Biochemist: The target is a gamma-glutamylcyclotransferase family protein from Persephonella: MTDHLFVYGTLKRGYRLHHYLKNSRFVSEGFVKGYRMYLVSWYPAVVKGDGIVYGEVYKIDERTLKIIDRVEDEGSLYVREIENVETEKGIIPCYIYIYRGKVEGLKEIKSGRF

The starting antibody Fv, numbered sequentially along each chain, is: VH: QVQLVQSGAEVKKPGSSVKVSCKASGGTFSDYPYSWVRQAPGQGLEWMGWIVPIVNVTNYAQKFQGRVIITADESSNTAYMELNSLKSEDTAVYYCAKEPDYDGASPSEQLGLGLGIWGQGTMVTVSS VL: DIVLTQTPLSLPVSLGDQASISCRSSQSLLDEFGLTFLHWYLQKPGQSPKLLIYKVSNRASGVPDRFSGSGSGTDFTLKISRVEAEDLGVYFCSQSDLGMIYTFGAGTKLELK

Predicted structure:
């Protein structure tokens, strides 16, 4: 269990879904190792792999987490896990949404930055 | 809400190149895919490729690989399609298109919505 | 590669008729999440294509309820319960996937007898 969320896509500052984090505190930029990023339709997705994914860490409450679970289609297209995110403030255990589908035929975002 | 406005008609000679623009207004630009679809006179629709501007990632249909370059300029909210080594069979109307704007529903309800927003089309005529 | 085959290629009608257009895919369009990204477009003369139906049976915004889509797997149908003059044009079925790669059928021209 954690009260931090790592976001790597459209929930980031300046992206169209960021308003779901309006009441959440930005903590730091960060990255997670052991993931590769692909484009799934109109937004990015990560799967386990030999890459690095970059994003933002937010401190969230349980109400916000429930909303984000719905927005990320948790339990169907995505699953929520806990990973250690590396930040300038140290390692922070964060929720991360991981794509559950096959990535064959999807475009990889090799930079790990959306 | 989003509107796509394309550049005007062009007449080109075989072997030359054409670059068609697609300006987006009334919505977000950078984090959505923009597709290019063409239609030869009296023919069907043919998807050429897309770009996601924020990450500068492209995907091209195999038929056009090596001849098409799709780019974007975030500062002007404009996507571009350049087709090189033009042939007479490249005479077509070229469309930019995208899926509809996000409406606040869950992501699963917003996947695979089809191309709901289309530019007006750009006629490109290739003749000797 | 997925091939979409539309029948008929030309469909002459009188106003008020029911019309039915078939689209057959060379392979199943049911994905691993139980989704099917089969769409229908109408292109009226001199206009850009307009999305009518997405994901088999969902009407796009502003599309009248006389349009309906159905089907599963490889076989799909667009029906117009009572054809109106504004419905004339060319109908395309199309499929996509989570990679946003699009394939189109050859089109069905709906025209007056």
């Amino acid at each position: 269990m954690t009260d931090h969320l790592f976001v790597y896509g459209t929930l980031k500052r300046g992206y169209r879904l960021h308003h779901y984090l309006k009441n959440s505190r930005f903590v730091s930029e960060g990255f997670v190792k052991g993931y590769r990023m692909y484009l799934v339709s109109w937004y990015p997705a990560v799967v386990k792999g030999d890459g690095i994914v970059y994003g933002e860490v937010y401190k969230i409450d349980e109400r916000t987490l429930k909303i984000i679970d719905r927005v990320e289609d948790e339990g169907s297209l995505y699953v929520r896990e806990i990973e250690n995110v590396e930040t300038e403030k140290g390692i922070i255990p964060c929720y991360i949404y991981i794509y559950r589908g096959k990535v064959e035929g999807l475009k990889e975002i090799k930079s790990g930055r959306f | 809400q989003v509107q796509l406005v394309q550049s005007g008609a062009e007449v080109k000679k075989p072997g030359s190149s054409v670059k068609v623009s697609c300006k987006a207004s009334g919505g977000t630009f950078s984090d959505y895919p923009y597709s290019w679809v063409r239609q030869a006179p009296g023919q069907g629709l043919e998807w050429m490729g897309w770009i996601v501007p924020i990450v500068n990632v492209t995907n091209y249909a195999q038929k056009f690989q090596g001849r098409v370059i799709i780019t974007a300029d975030e500062s002007s909210n404009t996507a571009y399609m350049e087709l090189n080594s033009l042939k007479s069979e490249d005479t077509a109307v070229y469309y930019c298109a995208k899926e509809p704007d996000y409406d606040g529903a869950s992501p699963s309800e917003q996947l695979g919505l089809g191309l709901g927003i289309w530019g007006q089309g750009t006629m490109v005529t290739v003749s000797s | 590669d997925i091939v979409l085959t539309q029948t008929p290629l030309s469909l002459p009608v009188s106003l008020g008729d029911q019309a039915s257009i078939s689209c057959r895919s060379s392979q199943s369009l049911l994905d691993e999440f139980g989704l099917t990204f089969l769409h229908w477009y109408l292109q009226k003369p001199g206009q850009s294509p307009k999305l009518l139906i997405y994901k088999v049976s969902n009407r796009a915004s502003g599309v009248p309820d006389r349009f309906s889509g159905s089907g599963s797997g490889t076989d799909f149908t667009l029906k117009i319960s009572r054809v109106e003059a504004e419905d004339l044009g060319v109908y395309f079925c199309s499929q996509s996937d989570l990679g946003m790669i699009y394939t189109f059928g050859a089109g069905t021209k709906l025209e007056l007898k």

Structural biologist: All structures and binding outcomes here are computed, not measured.

Biochemist: Do heavy-chain Y32E and T58V with light-chain F33L improve binding?

Structural biologist: No, predicted binding is worse. Heavy-chain position 32 loses its packing on target R16, and position 58 its backbone hydrogen bond to target K107. Light-chain F33 covers target S76, L77, Y99 and G101, whereas the smaller leucine keeps only L77.

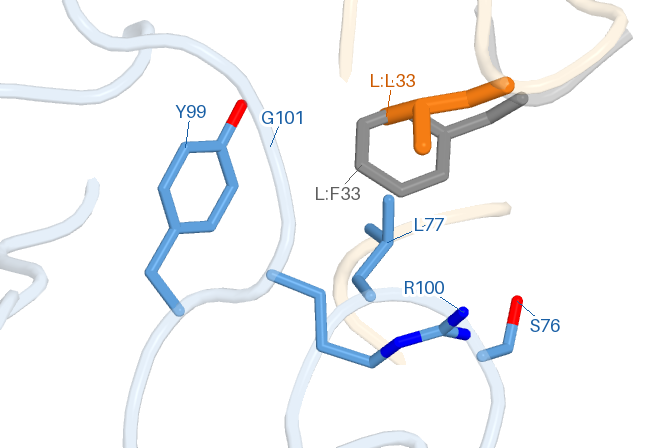
Light-chain F33L near target L77 and Y99, with the old side chain gray, the new one orange and target residues blue. Dashes in these pictures mark polar contacts in a single prediction; the text follows the consensus of the predictions, so the two can differ.

Biochemist: Could heavy-chain I54L and P107Q with light-chain E32F cost some grip?

Structural biologist: No, the modelled grip is about the same, so the parent sequence stays. Leucine keeps isoleucine's contacts with target Y15 and F114. Heavy-chain Q107 adds hydrogen bonds to target Y43, V71 and E72, while light-chain position 32 loses one to target K102. Gains and losses may cancel.

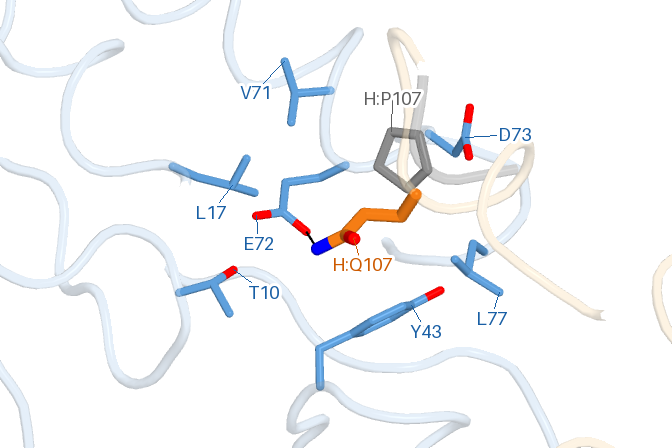
Heavy-chain P107Q near target Y43, V71 and E72.

Biochemist: Does light-chain L98P raise, lower or preserve binding?

Structural biologist: It lowers predicted binding. The backbone hydrogen bond with target S41 survives, but packing on target V40 goes, probably because proline lacks leucine's reach. Heavy-chain contacts with target L39, K107 and I109 also thin out.

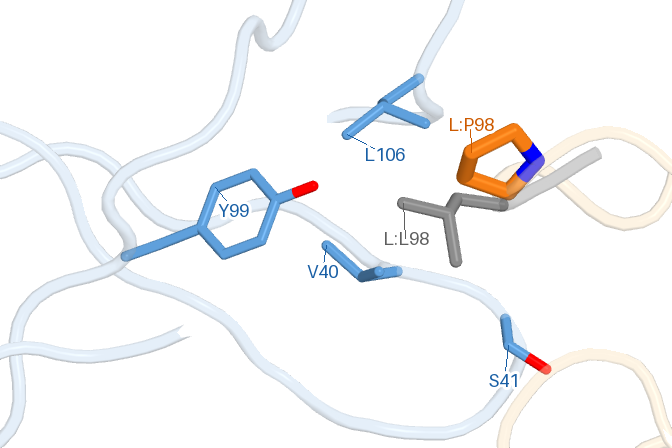
Light-chain L98P beside target V40 and S41.

Biochemist: How do heavy-chain Y32F and Y102L stack up against the parent sequence?

Structural biologist: Far behind in the predictions. The original tyrosines rest against target R16 and W42 respectively. The variant has no reliable modelled placement, so contacts cannot tell us which change hurts.

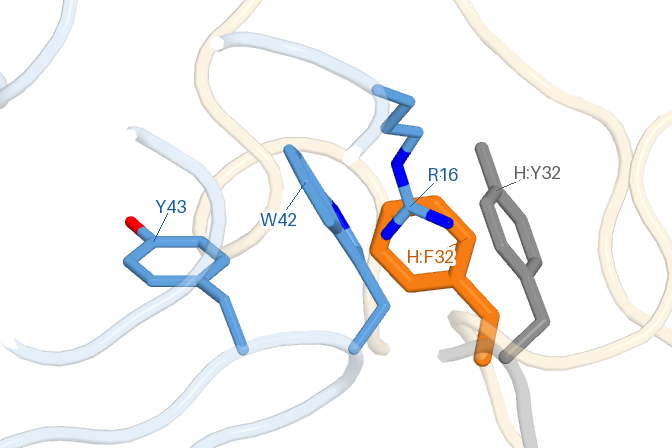
Heavy-chain Y32F, overlaid on the parent's pose, near target R16 and W42.

Biochemist: Do heavy-chain P107R and light-chain F33H make it bind better?

Structural biologist: Yes, predicted binding goes up, and both enter the parent sequence. Where proline simply lies against target Y43, arginine adds a salt bridge to target E72 and hydrogen bonds to T10, Y43, V71 and D73. A long, positive side chain seems suited to this acidic patch. Histidine covers less than phenylalanine but hydrogen-bonds to target Y99. Either change could be responsible.

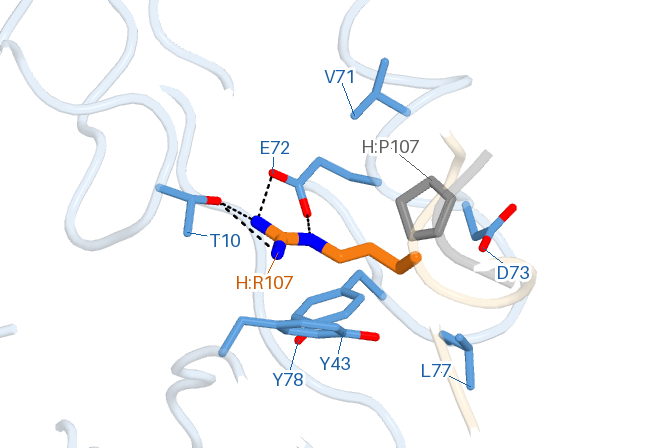
Heavy-chain P107R among target Y43, E72, D73 and Y78.

Biochemist: Could heavy-chain V55I, D101Y and S106D loosen the grip?

Structural biologist: No, the computed grip is much as before, and none is kept. Isoleucine, like valine, touches target I109 and F114, and tyrosine gains packing on target R16 and W42. The new aspartate, however, puts negative charge near target D73, possibly offsetting that gain.

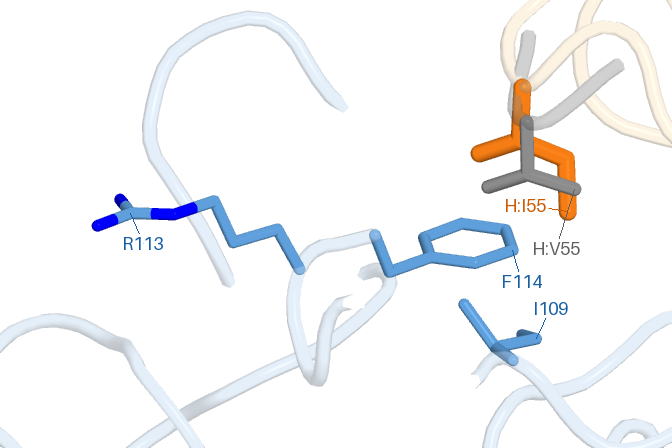
Heavy-chain V55I beside target I109 and F114.

Biochemist: Tell me whether heavy-chain D31Y raises, lowers or preserves binding.

Structural biologist: It raises predicted binding and joins the parent sequence. Going into this round, the aspartate packs only against target F114. Tyrosine also reaches target Y15, R16 and W42, and hydrogen-bonds to the R16 backbone. Its ring probably suits these aromatic neighbours better than a small acid does.

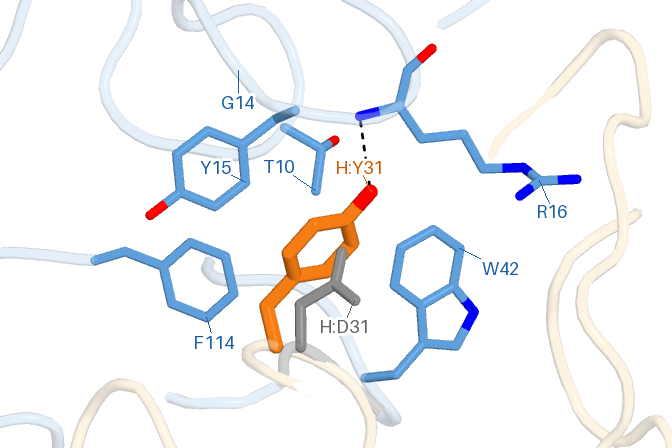
Heavy-chain D31Y among target Y15, R16, W42 and F114.

Biochemist: How does heavy-chain S106R compare with the parent sequence?

Structural biologist: Roughly level in predicted binding, so serine stays. Its hydrogen bond to target D73 becomes a salt bridge with some packing. Trading one polar contact for another may gain little once a flexible arginine has to shed water and hold still.

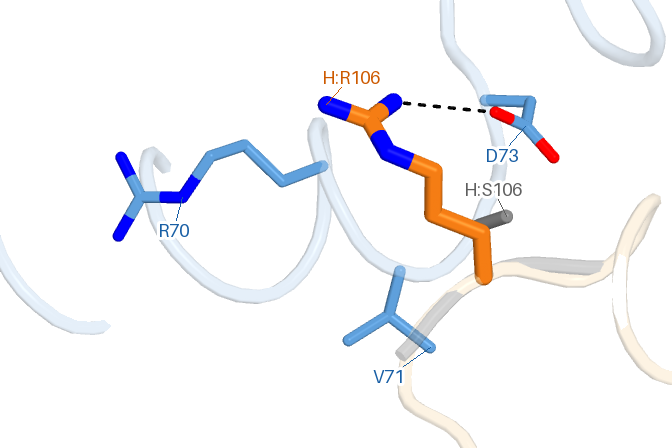
Heavy-chain S106R near target R70, V71 and D73.

Biochemist: Do heavy-chain I54N, S108R and Q110V improve binding?

Structural biologist: Yes, computed binding improves, and all three are carried forward. Arginine replaces serine's hydrogen bonds to target D73 with a salt bridge, and hydrogen-bonds to target S76. Valine leans on target Y43, where glutamine engages target W42. Asparagine largely gives up isoleucine's contact with target Y15. Charge pairing may help, but this round isolates no single change.

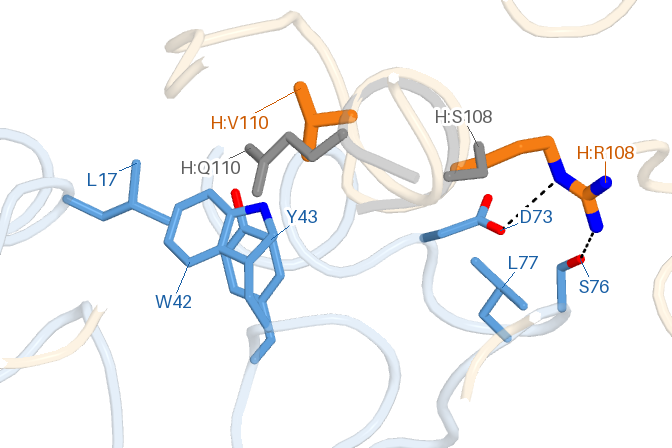
Heavy-chain S108R and Q110V near target W42, Y43, D73 and S76.

Biochemist: Could heavy-chain W50I and light-chain M100Y cost some grip?

Structural biologist: Yes, the predicted grip loosens sharply. Tryptophan's broad ring covers target L39 and K107, and isoleucine holds neither. Tyrosine drops methionine's contact with target W42 but hydrogen-bonds to the target backbone at L39 and K107. Those new bonds apparently cannot make up for the lost packing.

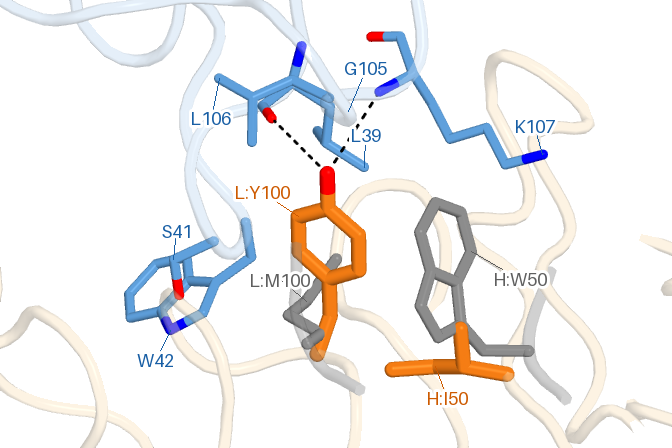
Light-chain M100Y and heavy-chain W50I near target L39, S41 and K107.

Biochemist: Do heavy-chain E99A and D101E raise, lower or preserve binding?

Structural biologist: They roughly preserve predicted binding, and the parent sequence stands. Heavy-chain E99 only grazes target S41 and W42, so alanine has little to lose. Heavy-chain position 101 lets go of target R16 and W42, suggesting that its contacts are dispensable.

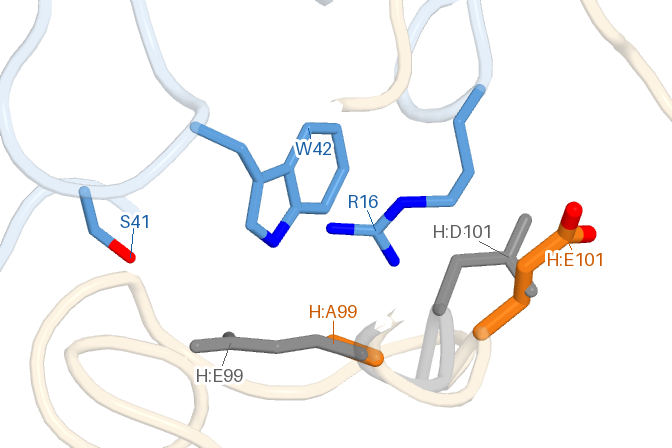
Heavy-chain D101E and E99A near target R16, S41 and W42.

Biochemist: Where do heavy-chain N59F and G104P stand against the parent sequence?

Structural biologist: Far behind, as modelled. Phenylalanine keeps asparagine's contact with target K107, and the glycine only brushes target Y20, so direct contacts explain little. Proline may distort the loop, since heavy-chain R107 loses packing on target E72 and L77, and heavy-chain R108 its bond to target S76.

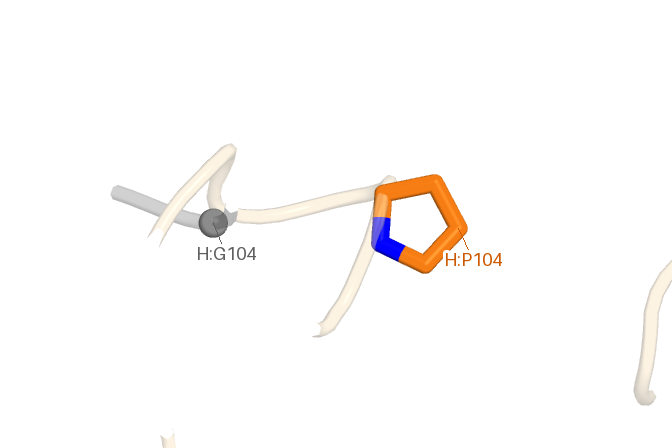
Heavy-chain G104P, with the parent overlaid on the variant's pose and no target residue close enough to draw.

Biochemist: Does heavy-chain Y31F with light-chain E32D and L98E bind better?

Structural biologist: No, predicted binding is far worse. Without the hydroxyl, heavy-chain position 31 loses its hydrogen bond to target R16 and keeps only target Y15. Light-chain D32 trades packing and a hydrogen bond for a salt bridge with target K102. Light-chain E98 retains leucine's contacts but sets a charge against hydrophobic target V40. Any of these could contribute.

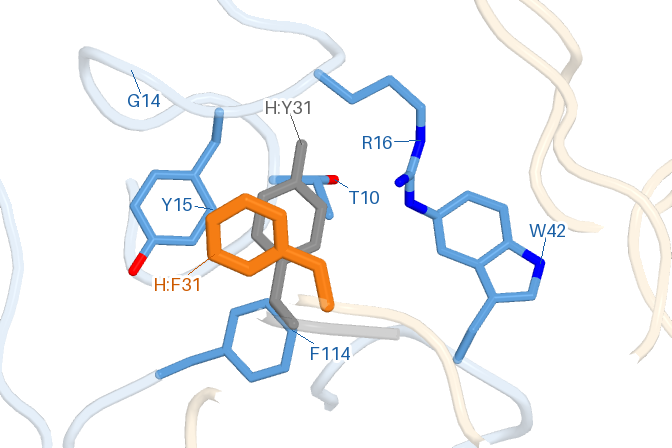
Heavy-chain Y31F among target Y15, R16, W42 and F114.

Biochemist: Could heavy-chain D103N, R108P and L111F weaken the hold?

Structural biologist: Yes, the modelled hold weakens. Asparagine loses aspartate's hydrogen bond to target H19, and proline replaces arginine's polar links to target D73 and S76 with packing on D73 and L77. Phenylalanine spreads beyond target Y43 to V40, S41 and L77, apparently without compensating.

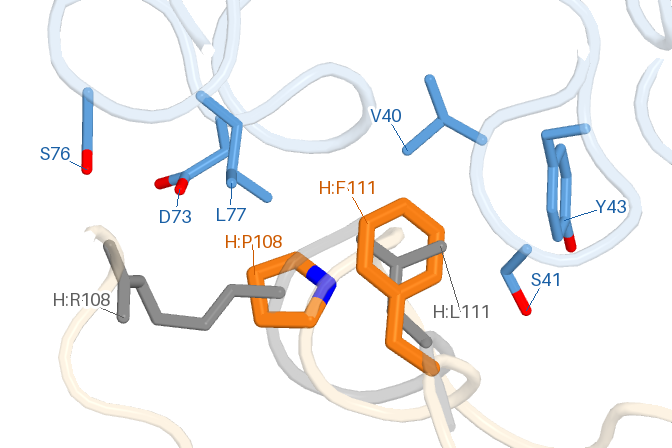
Heavy-chain L111F and R108P near target Y43, D73 and L77.

Biochemist: Do heavy-chain Y32S, P33R and V55T raise, lower or preserve binding?

Structural biologist: They lower predicted binding greatly. Heavy-chain Y32 and P33 both sit against target W42, and neither replacement does, although arginine bonds to the backbone of target S41. Threonine keeps valine's contacts with target I109 and F114. Uncovering the target tryptophan is a plausible cause, but it is not isolated.

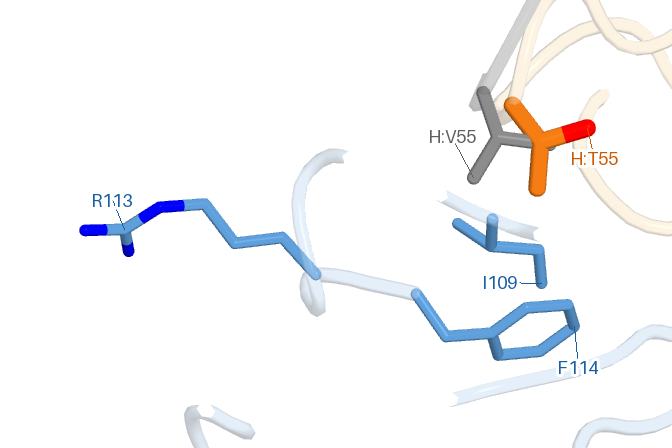
Heavy-chain V55T beside target I109 and F114.

Biochemist: How do heavy-chain P100M and light-chain M100N compare with the parent sequence?

Structural biologist: They fall behind in predicted binding. Light-chain M100 nestles against target S41 and W42, while the shorter, polar asparagine hardly reaches the target. The heavy-chain proline only skims target W42, though it may help shape its loop.

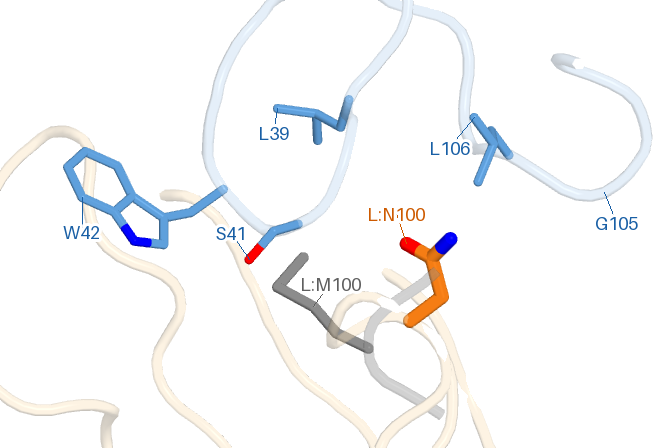
Light-chain M100N near target L39, S41 and W42.

Biochemist: Which design comes out best overall?

Structural biologist: The one carrying heavy-chain D31Y, I54N, P107R, S108R and Q110V with light-chain F33H. It is predicted to bind far better than the start, with a confidently modelled interface: VH: QVQLVQSGAEVKKPGSSVKVSCKASGGTFSYYPYSWVRQAPGQGLEWMGWIVPNVNVTNYAQKFQGRVIITADESSNTAYMELNSLKSEDTAVYYCAKEPDYDGASRREVLGLGLGIWGQGTMVTVSS VL: DIVLTQTPLSLPVSLGDQASISCRSSQSLLDEHGLTFLHWYLQKPGQSPKLLIYKVSNRASGVPDRFSGSGSGTDFTLKISRVEAEDLGVYFCSQSDLGMIYTFGAGTKLELK

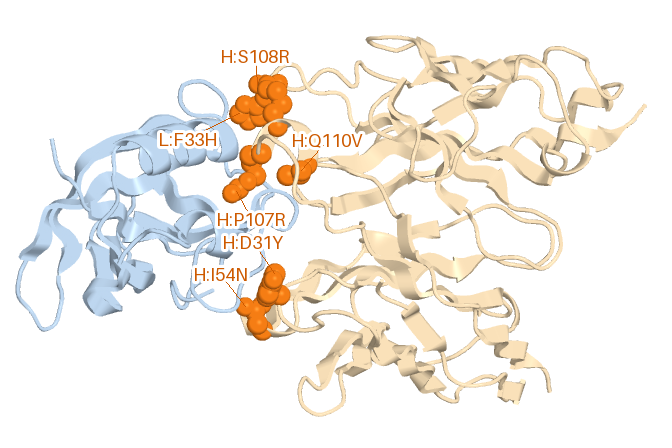
The whole final complex, with the target pale blue, the binder pale orange and side chains that differ from the start as orange spheres.

Biochemist: What does this target want from a binder?

Structural biologist: The predictions favor aromatic packing around target Y15, W42 and F114, most clearly from tyrosine at heavy-chain 31, with heavy-chain Y32 and P33 also covering that tryptophan. They favor arginines at heavy-chain 107 and 108 facing target E72 and D73, and light-chain H33 bonding to target Y99, though these come from combined changes. Another arginine at heavy-chain 106 adds no clear benefit.

Along target L39 to W42, they favor keeping bulky hydrophobic side chains: heavy-chain W50 and light-chain L98 and M100. They disfavor variants that shrink these residues, remove the hydroxyl of heavy-chain Y31, or put proline at heavy-chain 104 or 108, although among those only light-chain L98P is assessed alone.